The target is acylphosphatase from an unclassified Nocardioides, or possibly one domain of it.

Target sequence: MSRAVEVKVSGEVQGVSFRWYAAQEAVRLELVGWIRNEPDGSVLGHFEGPTDAVEQMLAWCRDGSPSAHVSALAVRDVPLTDASDFRVDH

Starting binder sequence: MKKKKKRSKREVRREMKRVLRELERKVGIDPEEIKFLEELVDKGDVKSMKTFVEIFQEDLPEEFKPYIRKLEELVEEEEEILEEEEKR

In silico complex, binder last:
Amino acid sequence: MSRAVEVKVSGEVQGVSFRWYAAQEAVRLELVGWIRNEPDGSVLGHFEGPTDAVEQMLAWCRDGSPSAHVSALAVRDVPLTDASDFRVDH
Amino acid sequence: MKKKKKRSKREVRREMKRVLRELERKVGIDPEEIKFLEELVDKGDVKSMKTFVEIFQEDLPEEFKPYIRKLEELVEEEEEILEEEEKR
């Protein structure tokens, strides 16, 4: 069963290699989608794949990268896409 | 001129790994993370490698740009080789 989510990660999450570690985790979990830094200081991600892999990715995001300080995680389900890889979005 | 499009995938991948080891030494990236990238190189997963090159370009300090640029060029070179192979 597949699921796609859009996740907004708030806190001290830019400048702490968040995208690097999140992309590593997403590729390890064989998820597709994207990740980007937002102008307001948050990180926005789209993670799509098997439901259990998406849930593992969300659990990872609650802690974030080693130096991150995640203060809030806003998650919403979104439609599945035609994505075939995991990319950095701008 | 000897490195123009006549290079094999093996040569390109070997050079990518050399650059990754330099990044490990210069930047201090965890060896397990470099090993992860080397596994992507061995699989020929150029799409994932392009993602990590892009993150490096934006997240690493300016003094590491020559290494990142070199890695980007190598990933693009392998992408061209793979595209040529698929047309044959």

All structures and binding effects described here are model predictions, and experiments might show something different.

The first step, F52L in helix 3 of the binder, weakens the modelled interaction. Phe52 lies against the target's Trp20, Ala23, Gln24 and Val27, and with leucine the complex cannot be placed reliably. Leucine is still hydrophobic, but may lack the broad, flat face needed to cover this stretch of target helix.

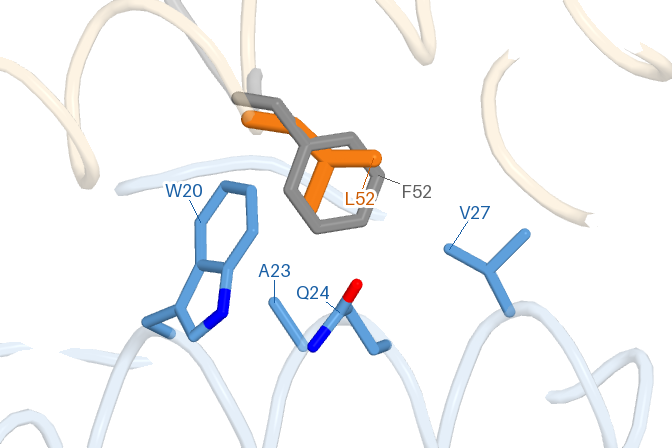
F52L beside Trp20, Ala23, Gln24 and Val27, with the old side chain in gray, the new one in orange and target residues in blue. In every panel, a dashed line is a polar contact in that particular model; some don't hold up in repeat predictions, and the text doesn't count them.

E33K, in helix 2, makes the modelled interaction much stronger. Glu33 hydrogen-bonds to the target's Trp20 and Tyr21 and touches Trp20. Lysine instead rests against both rings and hydrogen-bonds to the target's Ser17. Its long aliphatic stem probably suits the aromatic surface while delivering an amino group to the serine. This variant becomes the working design.

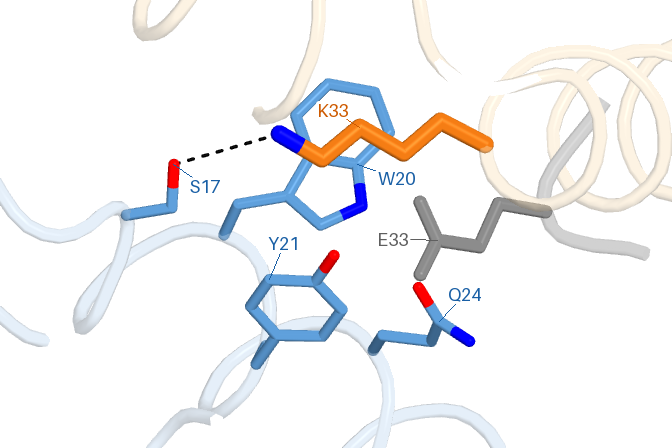
E33K with target Ser17, Trp20, Tyr21 and Gln24.

Together, K33Y, L37Y and E54S prove far inferior by the score. In the working design, Lys33 engages the target's Ser17, Trp20 and Tyr21, Leu37 touches Trp20, and Glu54 contacts Val88 and His90. The variant has no dependable binding arrangement. Two tyrosines might crowd Trp20, but the three substitutions cannot be judged separately here.

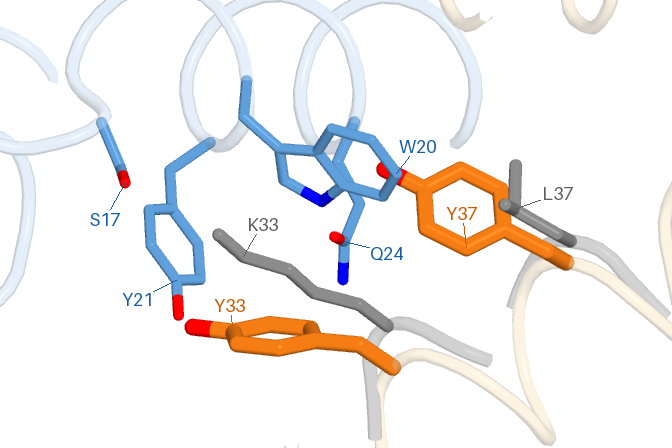
K33Y and L37Y, laid onto the earlier design's pose, near target Ser17, Trp20, Tyr21 and Gln24.

With I55F, in helix 3, the modelled interaction becomes much weaker. Phenylalanine meets the same target residues as isoleucine, Arg19, Trp20 and Val88, and additional contacts even form with the target's Tyr21 and Arg28. The contacts therefore do not explain the loss, although a rigid ring may fit this space less comfortably than a compact branched chain.

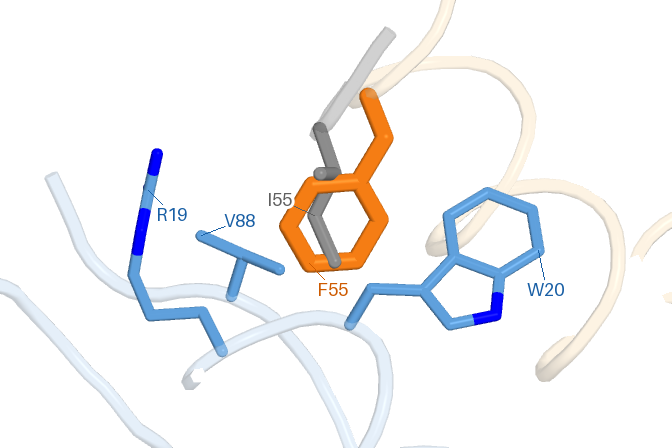
I55F among target Arg19, Trp20 and Val88.

The next step, F52S, is far inferior by the score. A small polar side chain replaces the ring that spans the target's Trp20, Ala23, Gln24 and Val27, and the binder's position becomes uncertain. Serine presumably leaves most of that surface uncovered.

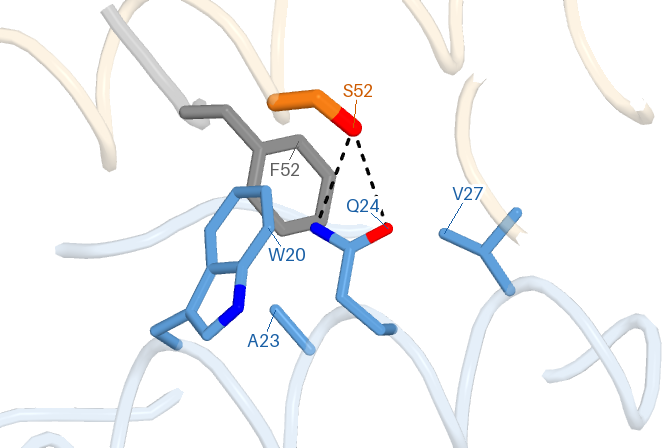
F52S opposite target Trp20, Ala23, Gln24 and Val27.

F36H, in helix 2, sharply weakens the modelled interaction. Phe36 leans on the target's Gln24, whereas the histidine variant yields no trustworthy complex. Histidine is also a ring, so its smaller size or greater polarity may be the difficulty.

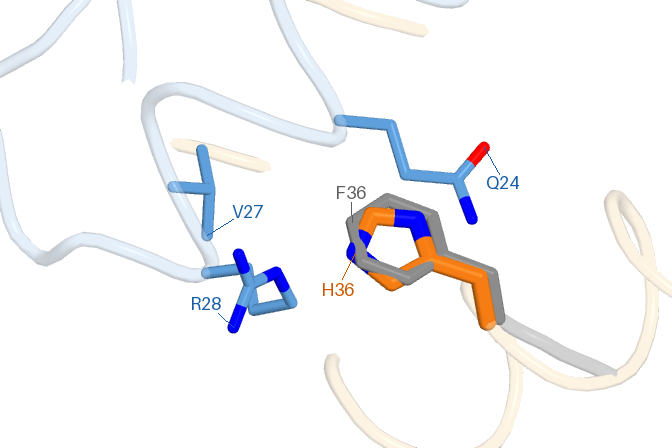
F36H near target Gln24, Val27 and Arg28.

The modelled interaction gets stronger with D59E, in helix 3. Both acids form a salt bridge with the target's Arg19, but glutamate's extra methylene may let it do so with less strain. Elsewhere, binder Asp30 gains a hydrogen bond to target Tyr21 and binder Phe36 reaches target Arg28, hinting at a small adjustment in how the binder sits. Glu59 joins Lys33 in the working design.

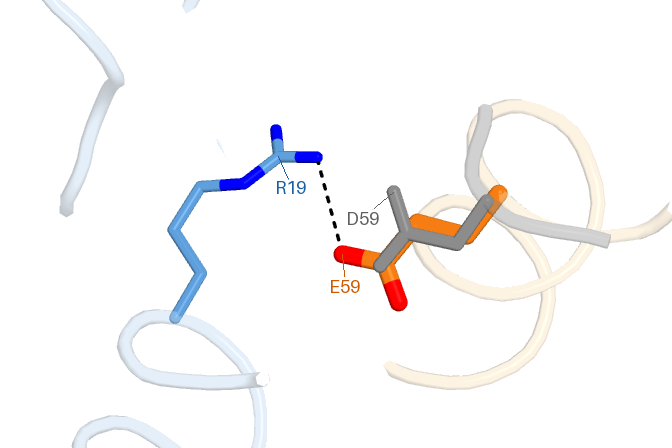
D59E next to target Arg19.

F52H leaves the modelled interaction essentially unchanged. Histidine still lies against the target's Trp20 and Ala23, and adds hydrogen bonds to the backbone at Trp20 and Gln24. It no longer reaches target Val27, and binder Phe36 and Ser48 let go of Arg28 and Val27, respectively. Set beside leucine and serine, this suggests that position 52 needs a flat ring, with polar bonds able to offset some lost packing. The working design keeps Phe52.

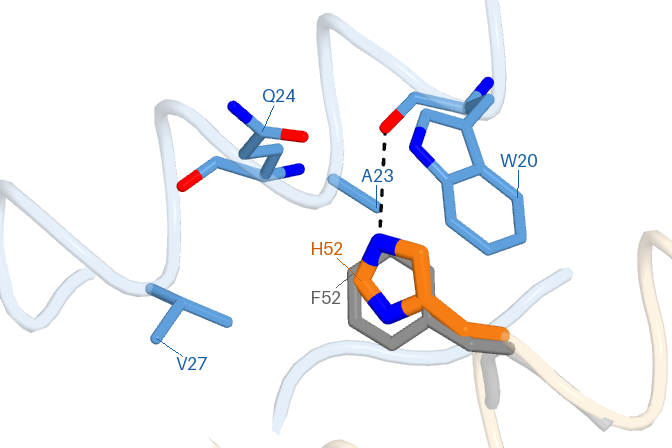
F52H with target Trp20, Ala23, Gln24 and Val27.

D45R, in the loop before helix 3, is inferior by the score. Aspartate and arginine alike only graze the target's Val27, so direct contacts offer no explanation. The charge reversal could disturb the start of the helix, where aspartate is often stabilizing.

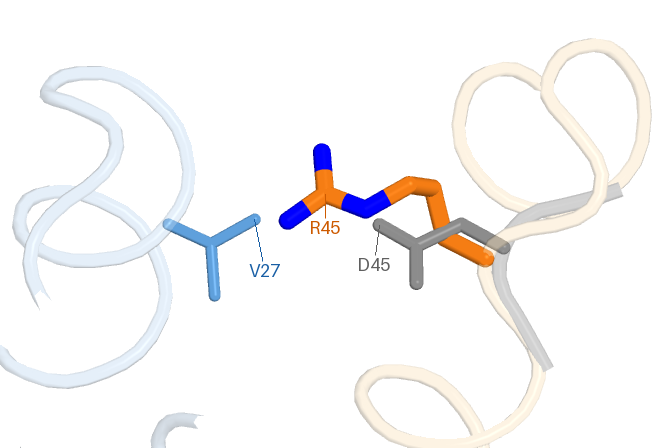
D45R near target Val27.

Made alone, K33Y leaves the modelled interaction much weaker. Tyrosine covers the target's Trp20, Tyr21 and Gln24 and hydrogen-bonds to the Trp20 backbone, but gives up lysine's bond to Ser17. Binder Leu37 and Phe52 lose touch with Trp20, and Asp30 with Tyr21. New contacts from binder Ile29, Glu54 and Glu59 apparently do not compensate. The bulky ring seems to displace the existing packing around the tryptophan.

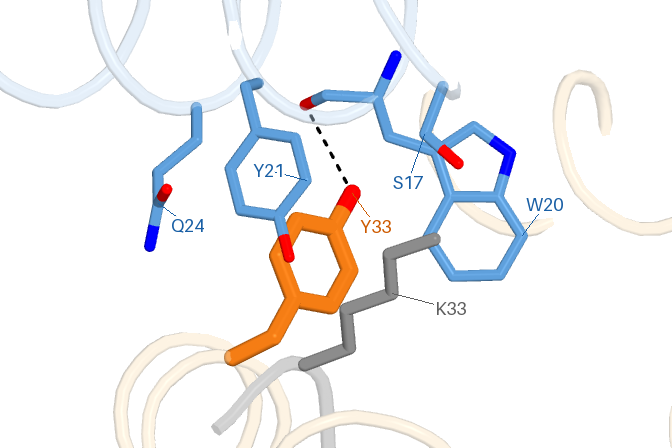
K33Y alongside target Ser17, Trp20, Tyr21 and Gln24.

A step combining E39R, K47I and E58D comes out about level by the score. Glu39, in helix 2, only brushes the target's Arg28, and arginine finds no lasting partner. In helix 3, Ile47 touches target Asp85 as lysine does, while Asp58 keeps the salt bridge to target Arg19 and also packs against it. Binder Glu54 gains contact with Val88, but Phe36 and Ser48 lose contacts in the target's Val27 and Arg28 region. Gains and losses may cancel, and none of the three is carried forward.

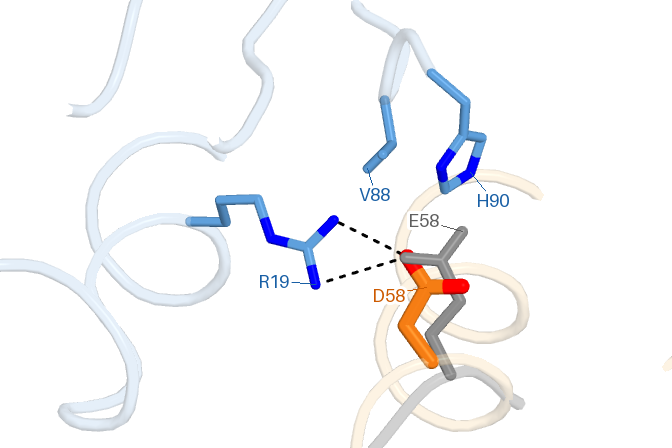
E58D with target Arg19, Val88 and His90.

V46A, F56L and E86A together make little difference to the modelled interaction. Binder positions 46 and 86, in helices 3 and 4, do not consistently touch the target before or after. Leu56 takes over phenylalanine's contact with target Trp20, so a ring appears dispensable there. Binder Asp30 loses its bond to Tyr21, and Phe36 its contacts with Val27 and Arg28, with no evident net cost. The working design stays as it is.

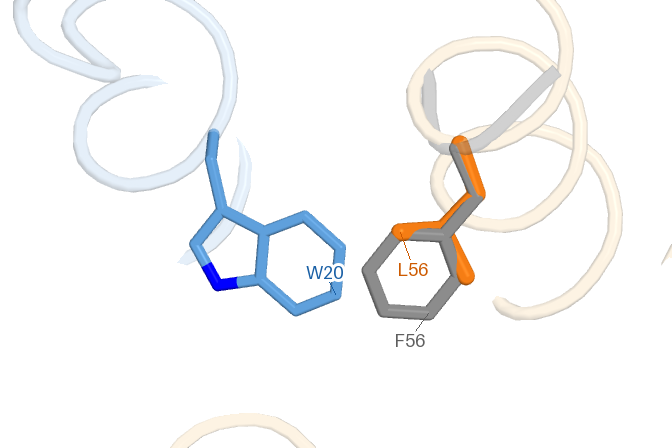
F56L beside target Trp20.

The combination of F36N, K47E and E59Y is far inferior by the score. The binder adopts a different pose, in which Asn36 abandons the target's Gln24, Val27 and Arg28, and Glu47 leaves its Asp85, perhaps repelled by the like charge. Tyr59 touches the target's Arg19, Trp20, Val88 and His90 and makes a backbone hydrogen bond with Ser17, but cannot form the Arg19 salt bridge. Any of these changes could contribute.

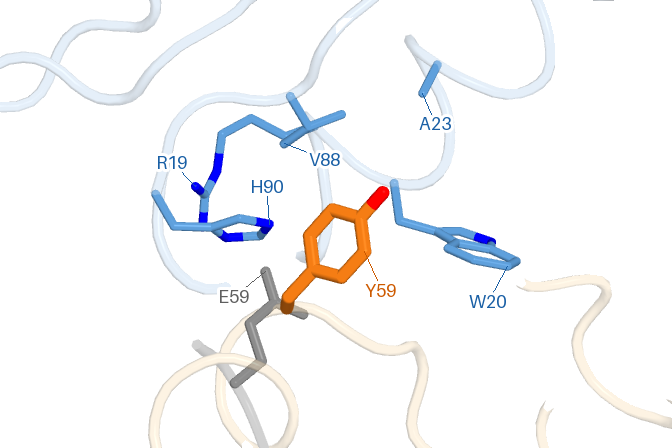
E59Y amid target Arg19, Trp20, Ala23, Val88 and His90.

T51F, in helix 3, greatly weakens the modelled interaction. Thr51 hydrogen-bonds to the backbone of the target's Phe86 and rests on Arg87. Phenylalanine has no hydroxyl for that bond and contacts the target's Ala23 instead. Binder Ile55 loses Val88, and Phe36 and Ser48 also lose contacts, suggesting that the larger side chain pushes the binder away from the target's C-terminal loop.

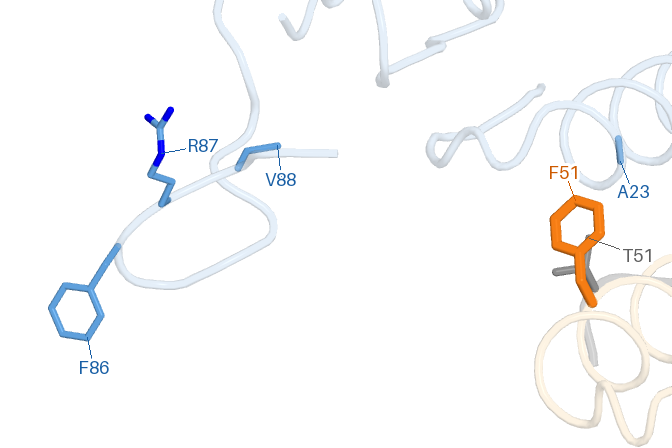
T51F near target Ala23, Phe86, Arg87 and Val88.

L20I, V27A and E58D jointly give a variant that is superior by the score. The first two lie in binder helix 1 and make no sustained contact with the target. Asp58 retains the salt bridge to target Arg19, adds packing against it and hydrogen-bonds to target His90. That is a plausible source of the gain, but E58D is never tested alone and its earlier combination was neutral, so the helix 1 substitutions may matter indirectly. All three enter the working design.

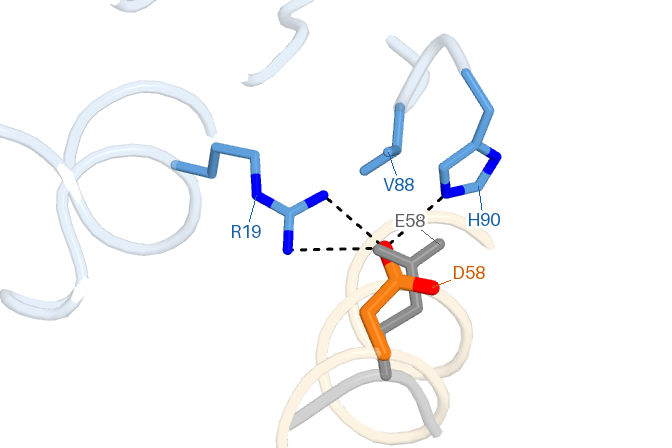
E58D facing target Arg19, Val88 and His90.

With K33V, the modelled interaction is much weaker. Valine still touches the target's Trp20 and Tyr21 but cannot hydrogen-bond to Ser17. Binder Ile29 and Asp30 settle against those rings, while Leu37 loses Trp20 and Phe52 loses Val27. As with tyrosine, covering the aromatic pair seems insufficient without lysine's reach and polar tip.

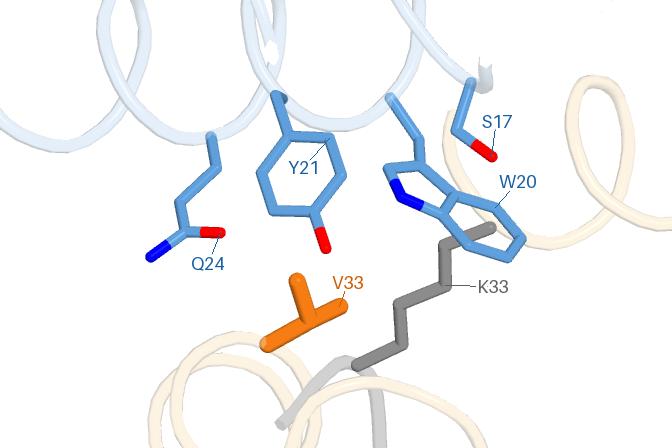
K33V by target Ser17, Trp20, Tyr21 and Gln24.

F36G is far inferior by the score. It removes the side chain that covers the target's Gln24 and Val27, and no well-defined complex emerges. Glycine may also destabilize helix 2, although the histidine result points to a need for the nonpolar ring itself.

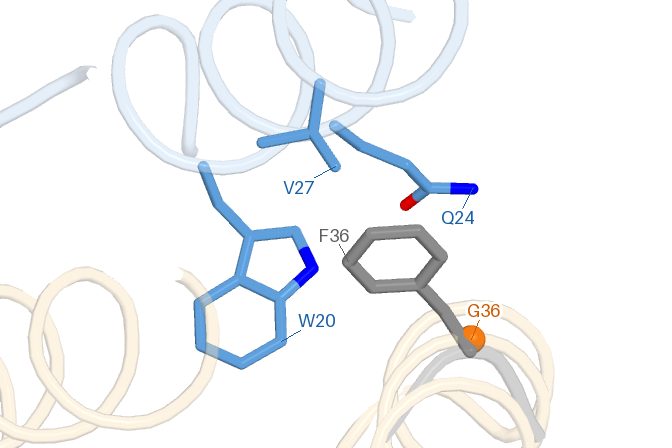
F36G opposite target Trp20, Gln24 and Val27.

K50L, in helix 3, also weakens the modelled interaction considerably. Neither lysine nor leucine holds a contact with the target, yet binder Phe36 and Ser48 both lose target Val27. The effect is presumably indirect, and the contacts do not reveal its cause.

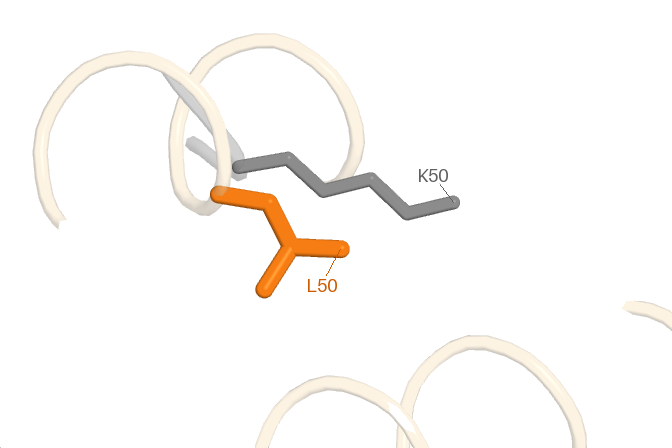
K50L, with no target residue close enough to be drawn.

The best design overall carries L20I, V27A, E33K, E58D and D59E. It is far superior to the starting binder by the score, and its interface is predicted with confidence.

Final binder sequence: MKKKKKRSKREVRREMKRVIRELERKAGIDPEKIKFLEELVDKGDVKSMKTFVEIFQDELPEEFKPYIRKLEELVEEEEEILEEEEKR

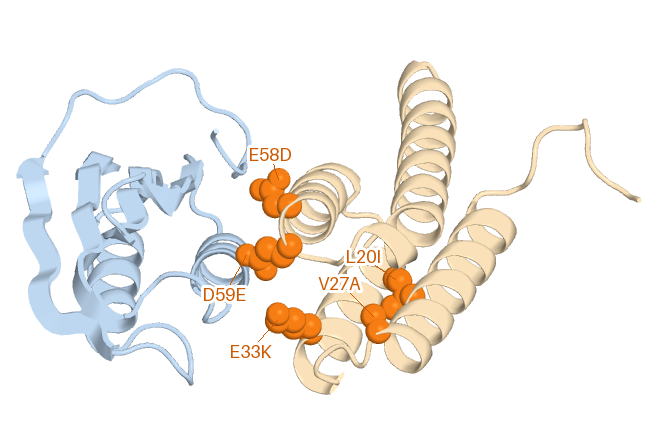
The whole final complex, with the target in pale blue, the binder in pale orange and side chains that differ from the start as orange spheres.

The predictions favor a binder that surrounds the target's Trp20 and covers the adjoining helical face out to Val27. This calls for a flat ring at binder position 52 (phenylalanine or histidine), phenylalanine at 36 and a compact hydrophobic residue such as isoleucine at 55. Leu37 and Phe56 complete the packing, and leucine appears acceptable at 56.

Around this core, the favored polar residues are lysine at 33, lying across the target's Trp20 and Tyr21 to reach Ser17, and threonine at 51, bonded to the target's Phe86 backbone. Target Arg19 is best met by acids at 58 and 59, with glutamate preferred at 59 and aspartate, less certainly, at 58.

The predictions disfavor bulky rings at binder positions 33, 51 and 55, valine at 33, smaller or more polar residues at 36, and leucine or serine at 52. Binder Asp45 and Lys50 are also best retained, even though they have little or no contact with the target.